Q: The target is a GrpB family protein.

Target sequence: MPLVQTKIIPTDTESGISLNNLKKEELGKLFPIIIKDYSDTWPDLYASEAKLLTDSFSHTEIVRIDHIGSTAIPGLKSKPTIDILLQITEQIDISKLKDIFTTLGYLINDHPENPAPHLTYVKGYTSQGFKGQAYHVHIRYGGDWDEIRFRDYLIRHEEIAKEYETLKLELAEKYPNDREAYTASKTEWIERINTLTRKQCNGAQRILDTLPV

Starting nanobody sequence: EVQLLESGGGEVQPGGSLRLSCAASGFTFSITSMSWYRQAPGKQREWVSTIMTGGVTLYAESVKGRFTISRDNAKNTLYLQMSSLRAEDTAVYYCAKHPAGSVYIGSDNLGGLYWGQGTLVTVKP

A: Every structure and every effect on binding here is a computed estimate, presumably reasonable but not measured.

Q: True or false: a design carrying S102W and Y114L would bind the target better than the starting nanobody.

A: False, it is predicted to bind worse. Both positions lie in the binder's CDR3, where Ser102 hydrogen-bonds to the target's Arg64, Asp66 and Arg151, while Tyr114 only grazes the target's Thr210. The mutant has no reliable modelled position on the target. Losing the serine hydroxyl is a plausible cause, but the mutations come together, so neither can be singled out. The starting nanobody remains the parent, the best design so far.

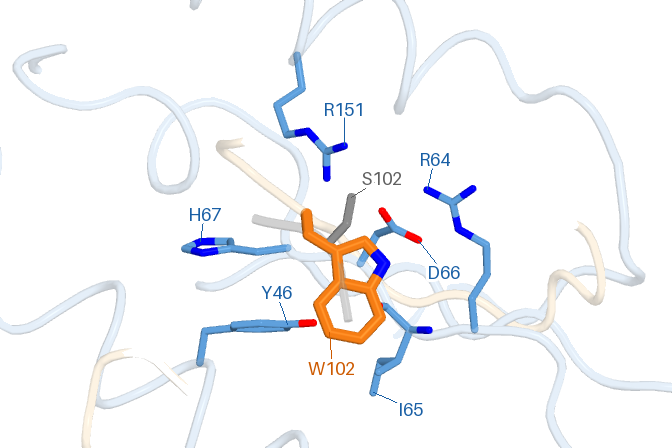
S102W is overlaid on the parent's pose near target Tyr46, Arg64, Asp66 and Arg151, with the old side chain gray, the new one orange and target residues blue. These views use one predicted model apiece and draw its polar contacts as dashes; only those that persist from model to model count as bonds in the text.

Q: With S102M, would the binder hold the target more firmly?

A: No, less firmly, according to the prediction. Methionine is flexible, but it is longer than serine and has no hydroxyl to offer the target's Arg64, Asp66 and Arg151. That mismatch is an inference, since no dependable bound structure emerges.

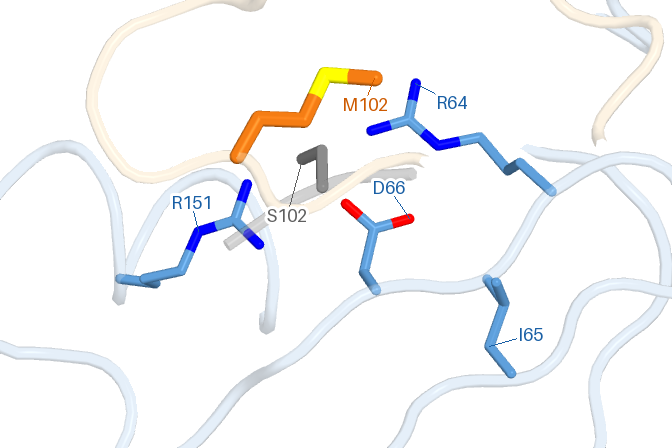
S102M is shown with target Arg64, Ile65, Asp66 and Arg151.

Q: Would T57L make the binder better?

A: Probably not; its predicted binding is worse. The binder's Thr57, in CDR2, hydrogen-bonds to the target's Lys51 through its backbone, which leucine could in principle do too. The mutant's placement is uncertain, and the contacts don't explain the loss.

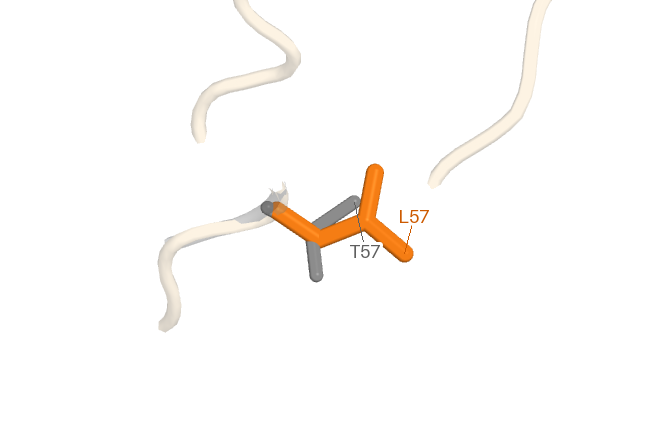
T57L is shown with no target residue close enough to draw.

Q: Should V56I and I105L go into an affinity-maturation round?

A: No; together they are predicted to undermine binding. The binder's Val56, in CDR2, rests against the target's Ala47 and Lys51, and its Ile105, in CDR3, against the target's Thr54 and His59. Both mutations keep the hydrophobic character, yet the design finds no convincing fit. Shape may matter on this helical surface, though either mutation could be responsible.

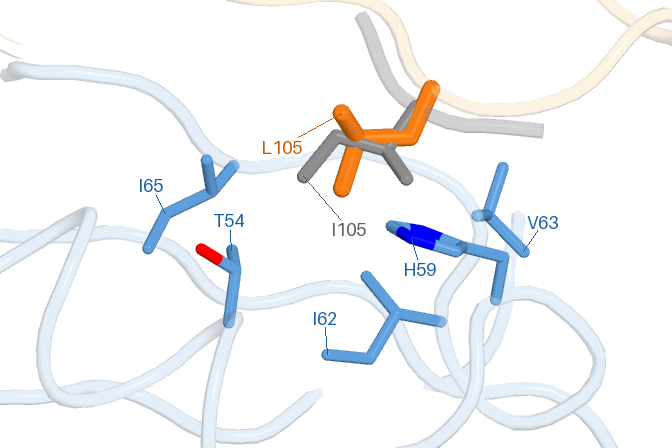
I105L is shown among target Thr54, His59, Ile62, Val63 and Ile65.

Q: True or false: S102W on its own would outperform the parent.

A: False, it is expected to underperform, so this mutation is harmful even without Y114L. Its new contacts can't be assigned with confidence. A bulky indole probably suits the charged cluster of target Arg64, Asp66 and Arg151 less well than a small hydroxyl does.

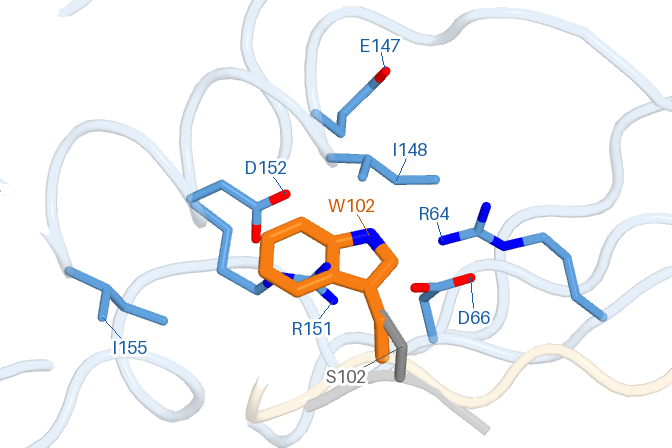
S102W is overlaid on the parent's pose near target Arg64, Asp66, Ile148, Arg151 and Asp152.

Q: Would G101T with N109L give a firmer hold?

A: No, the computed hold is weaker. In CDR3, the binder's Gly101 makes a backbone-to-backbone hydrogen bond with His67 on a target strand, while its Asn109 only brushes the target's Val63, Arg64 and Gln87. The mutant has no trustworthy pose. Having no side chain may let glycine bring the backbones close, but this pair doesn't isolate that effect.

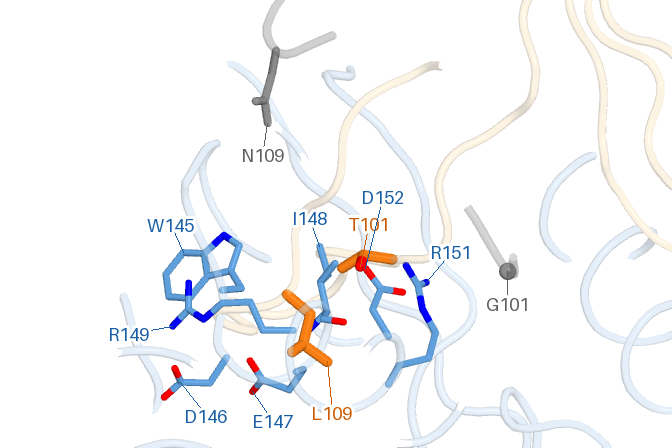
G101T and N109L are overlaid on the parent's pose, with target residues including Trp145, Glu147, Ile148 and Arg151.

Q: Would T32Y and A100M make the binder better?

A: Probably, yes, and by a large predicted margin. In CDR3, the binder's Met100 keeps alanine's backbone hydrogen bond to the target's Arg151 and also reaches the target's Ile155. The binder's Ile105 gains contact with the target's Ile62 as well. Position 32, in CDR1, has no consistent target contact as threonine or tyrosine. New hydrophobic packing is therefore a likely explanation, although neither mutation is tested alone. This design becomes the parent.

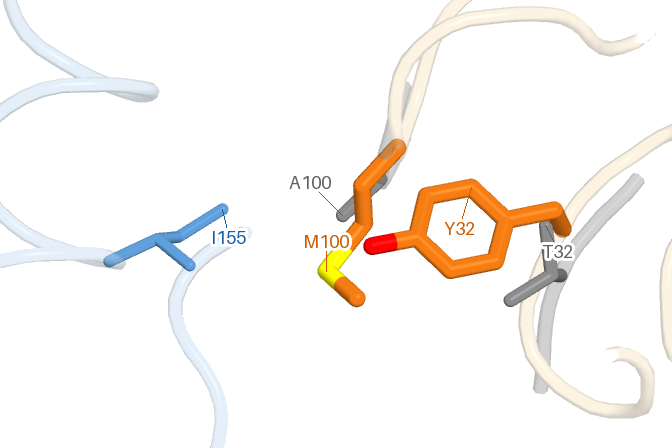
A100M and T32Y are shown with target Ile155.

Q: Does S102I belong in a maturation round?

A: No; it is predicted to undermine binding severely. The binder's Ser102 still bonds to the target's Arg64, Asp66 and Arg151 in the new parent. Isoleucine yields no clear binding pose, perhaps because it puts a branched hydrocarbon among charges that need polar partners.

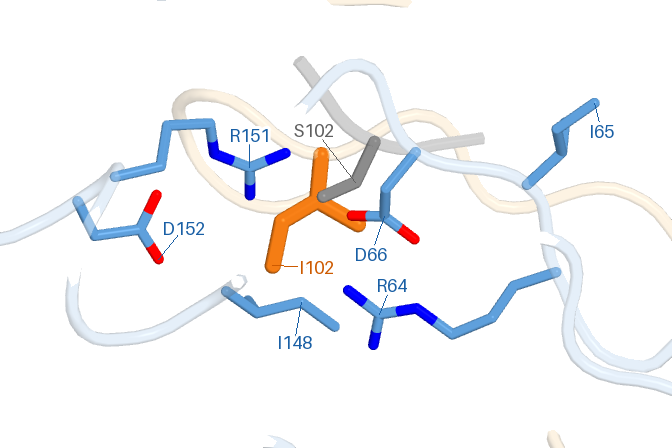
S102I is shown with target Arg64, Asp66, Ile148 and Arg151.

Q: True or false: G101D would beat the parent at binding.

A: False, it falls far behind in the prediction. The parent's Gly101 uses its backbone to bond with both His67 and Arg151 of the target. Aspartate might seem a natural partner for that arginine, but no credible complex forms in the model. As with threonine, there may be too little room for a side chain, or the loop may need glycine's flexibility.

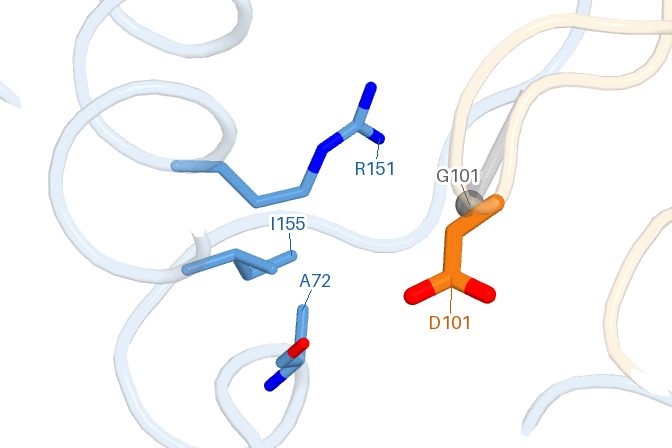
G101D is shown with target Ala72, Arg151 and Ile155.

Q: Would the binder grip more tightly with S102R?

A: No, its expected grip is far looser, and its placement is unresolved. Arginine can donate hydrogen bonds, but it is much longer than serine and would bring positive charge near the target's Arg64 and Arg151. Tryptophan, methionine, isoleucine and arginine all suggest that this spot needs something small and polar.

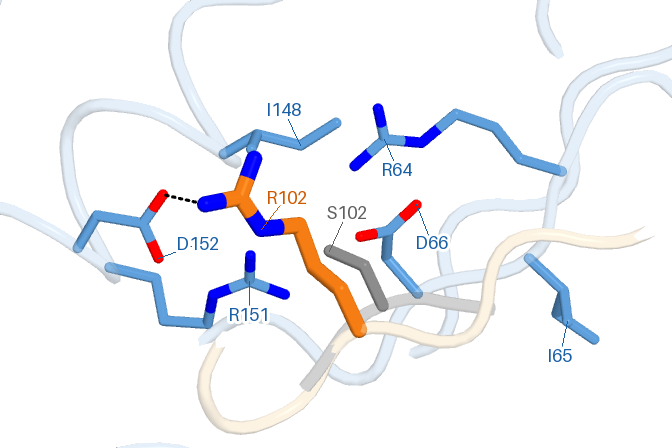
S102R is shown with target Arg64, Asp66, Arg151 and Asp152.

Q: Would Y104F improve the binder?

A: Probably, yes; the predicted gain is large. The binder's Tyr104, in CDR3, both lies against the target's Arg64 and hydrogen-bonds to it. Phenylalanine keeps the packing and gives up the bond, so the hydroxyl appears dispensable. A polar group pays for shedding water at an interface, and this one may not recover the cost, though the contacts alone don't explain the gain. Y104F joins the parent.

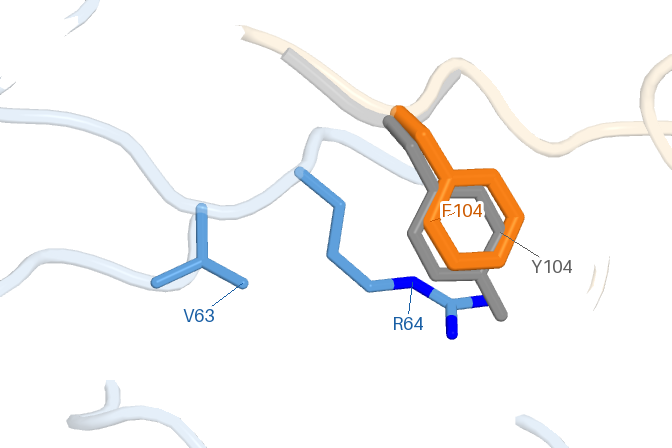
Y104F is shown beside target Val63 and Arg64.

Q: Should L58Y and F104Q be taken into affinity maturation?

A: No; modelled binding drops sharply. The binder's Leu58, in CDR2, sits against the target's Lys51 and Thr54, and its Phe104 against the target's Arg64. The mutant can't be placed reliably. Tyrosine may crowd the helix, and glutamine may offer too little nonpolar surface, but their effects can't be separated.

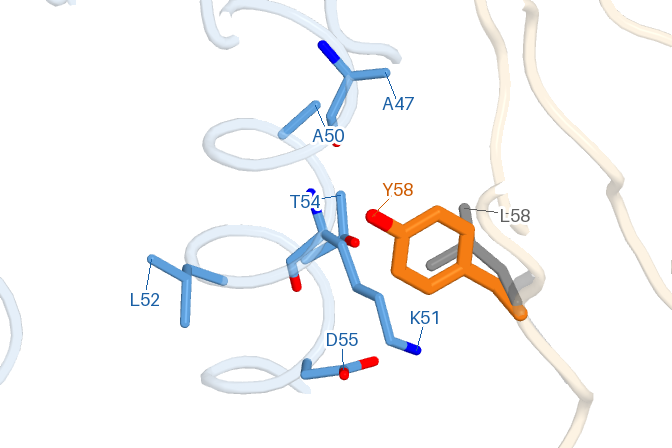
L58Y is overlaid on the parent's pose near target Ala47, Lys51, Thr54 and Asp55.

Q: True or false: M52L with I105L would outperform the parent.

A: False, it is predicted to do far worse. The binder's Met52, in CDR2, nestles against the target's Tyr46, Ala47 and Ala50. The binder's Ile105 touches target Thr54, His59 and Ile62, and pairs its backbone with that of target Val63. No well-defined complex emerges with the leucines. Both designs containing I105L lose ground, which casts suspicion on it, but each carries another mutation.

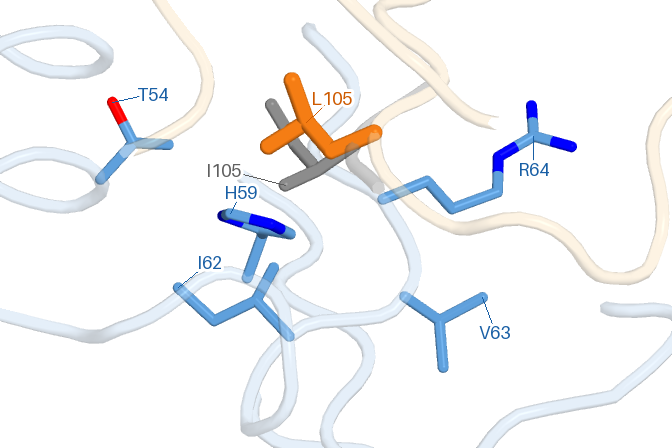
I105L is shown with target Thr54, His59, Ile62, Val63 and Arg64.

Q: With M100L and F104I, would the binder hold on more firmly?

A: Yes, more firmly in the prediction. The binder's Leu100 keeps methionine's contacts with the target's Pro74 and Ile155, though the backbone bond to target Arg151 goes. The binder's Ile104 still leans on the target's Arg64, so an aromatic ring seems unnecessary there. Its Ile105 also loses touch with the target's Thr54. These contacts don't account for the improvement, and neither mutation can take sole credit. Both pass into the parent.

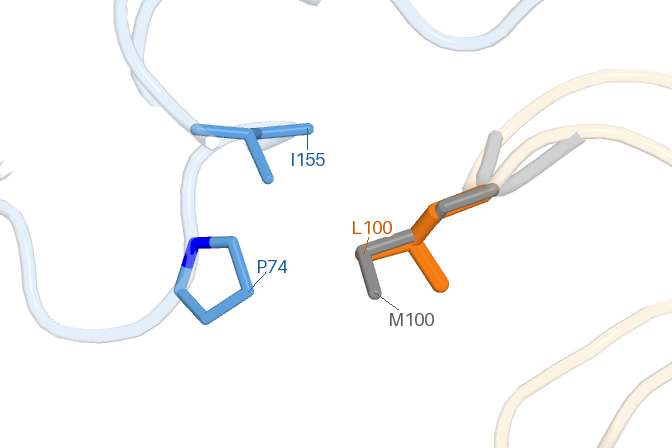
M100L is shown with target Pro74 and Ile155.

Q: Would M52I make for a better binder?

A: Probably not; it looks far worse in the model. Where the binder's Met52 covers the target's Tyr46, Ala47 and Ala50, isoleucine scarcely reaches Ala47. Packing is also lost between binder Val56 and target Ala47, binder Leu58 and target Lys51, and binder Val103 and target Ile65. A new backbone hydrogen bond from binder Gly101 to target Tyr46 doesn't compensate. Methionine's long, unbranched chain seems to help seat the binder on this helix, which would also fit the result with M52L.

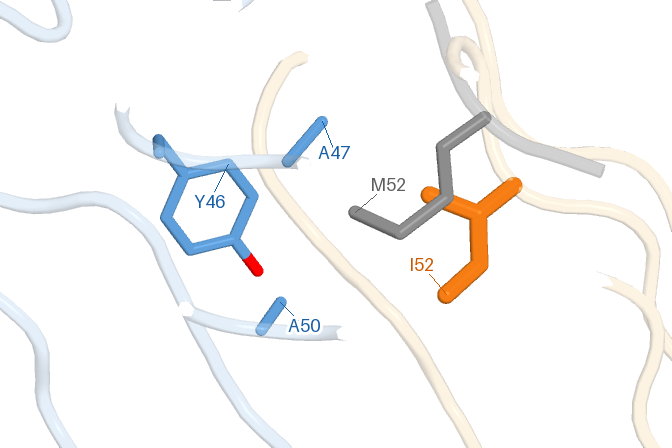
M52I is shown with target Tyr46, Ala47 and Ala50.

Q: Should V103Y go into a maturation round?

A: No; it is expected to weaken binding greatly. The binder's Val103, in CDR3, meets the target's Ile65 through both side-chain packing and a backbone-to-backbone hydrogen bond. The much larger tyrosine may push those backbones apart, although the mutant's pose is too uncertain to confirm that.

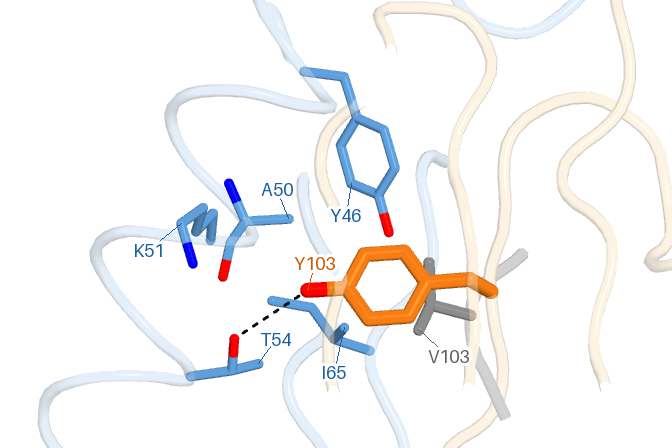
V103Y is shown with target Tyr46, Ala50, Lys51, Thr54 and Ile65.

Q: Which design comes out best overall?

A: The one carrying T32Y, A100L and Y104I relative to the start. Its predicted binding is far better than the starting nanobody's, and its interface is modelled with confidence.

Its sequence: EVQLLESGGGEVQPGGSLRLSCAASGFTFSIYSMSWYRQAPGKQREWVSTIMTGGVTLYAESVKGRFTISRDNAKNTLYLQMSSLRAEDTAVYYCAKHPLGSVIIGSDNLGGLYWGQGTLVTVKP

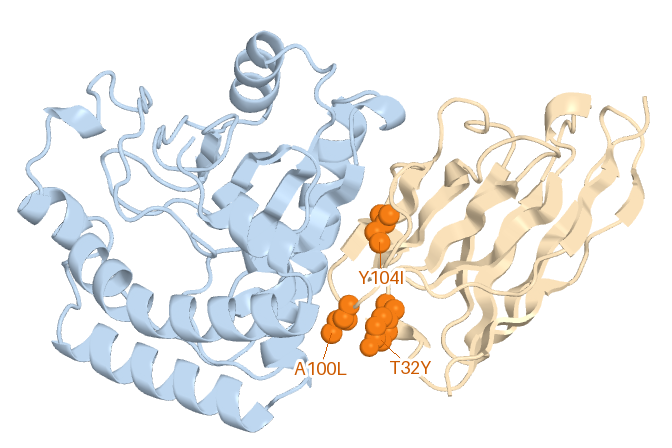
The whole final complex is shown with the target pale blue, the binder pale orange and the side chains that differ from the start as orange spheres.

Q: What does this target want from a binder?

A: The predictions favor a CDR3 that pairs its backbone with a target strand: binder Gly101 with target His67, binder Val103 with target Ile65, and binder Ile105 and Gly106 with target Val63. Within that stretch they prefer glycine at 101, a compact valine at 103, and serine at 102 for its bonds to the target's Arg64, Asp66 and Arg151.

Around this core they favor nonpolar side chains of a fitting shape. The binder's Leu100 covers target Pro74 and Ile155, isoleucine or phenylalanine at binder position 104 lies against target Arg64, and the binder's Ile105 and framework Trp47 meet target His59. In CDR2, Met52, Val56 and Leu58 line the target helix from Tyr46 to Thr54, with hydrogen bonds from binder Thr53 to target Asp44 and from the backbone of binder Thr57 to target Lys51.

On the binder, the predictions argue against bulky residues at 102 and 103, added side chains at 101, isoleucine at 52 and leucine at 57. V56I, L58Y, M52L, F104Q and I105L also call for caution, although they are assessed only in pairs.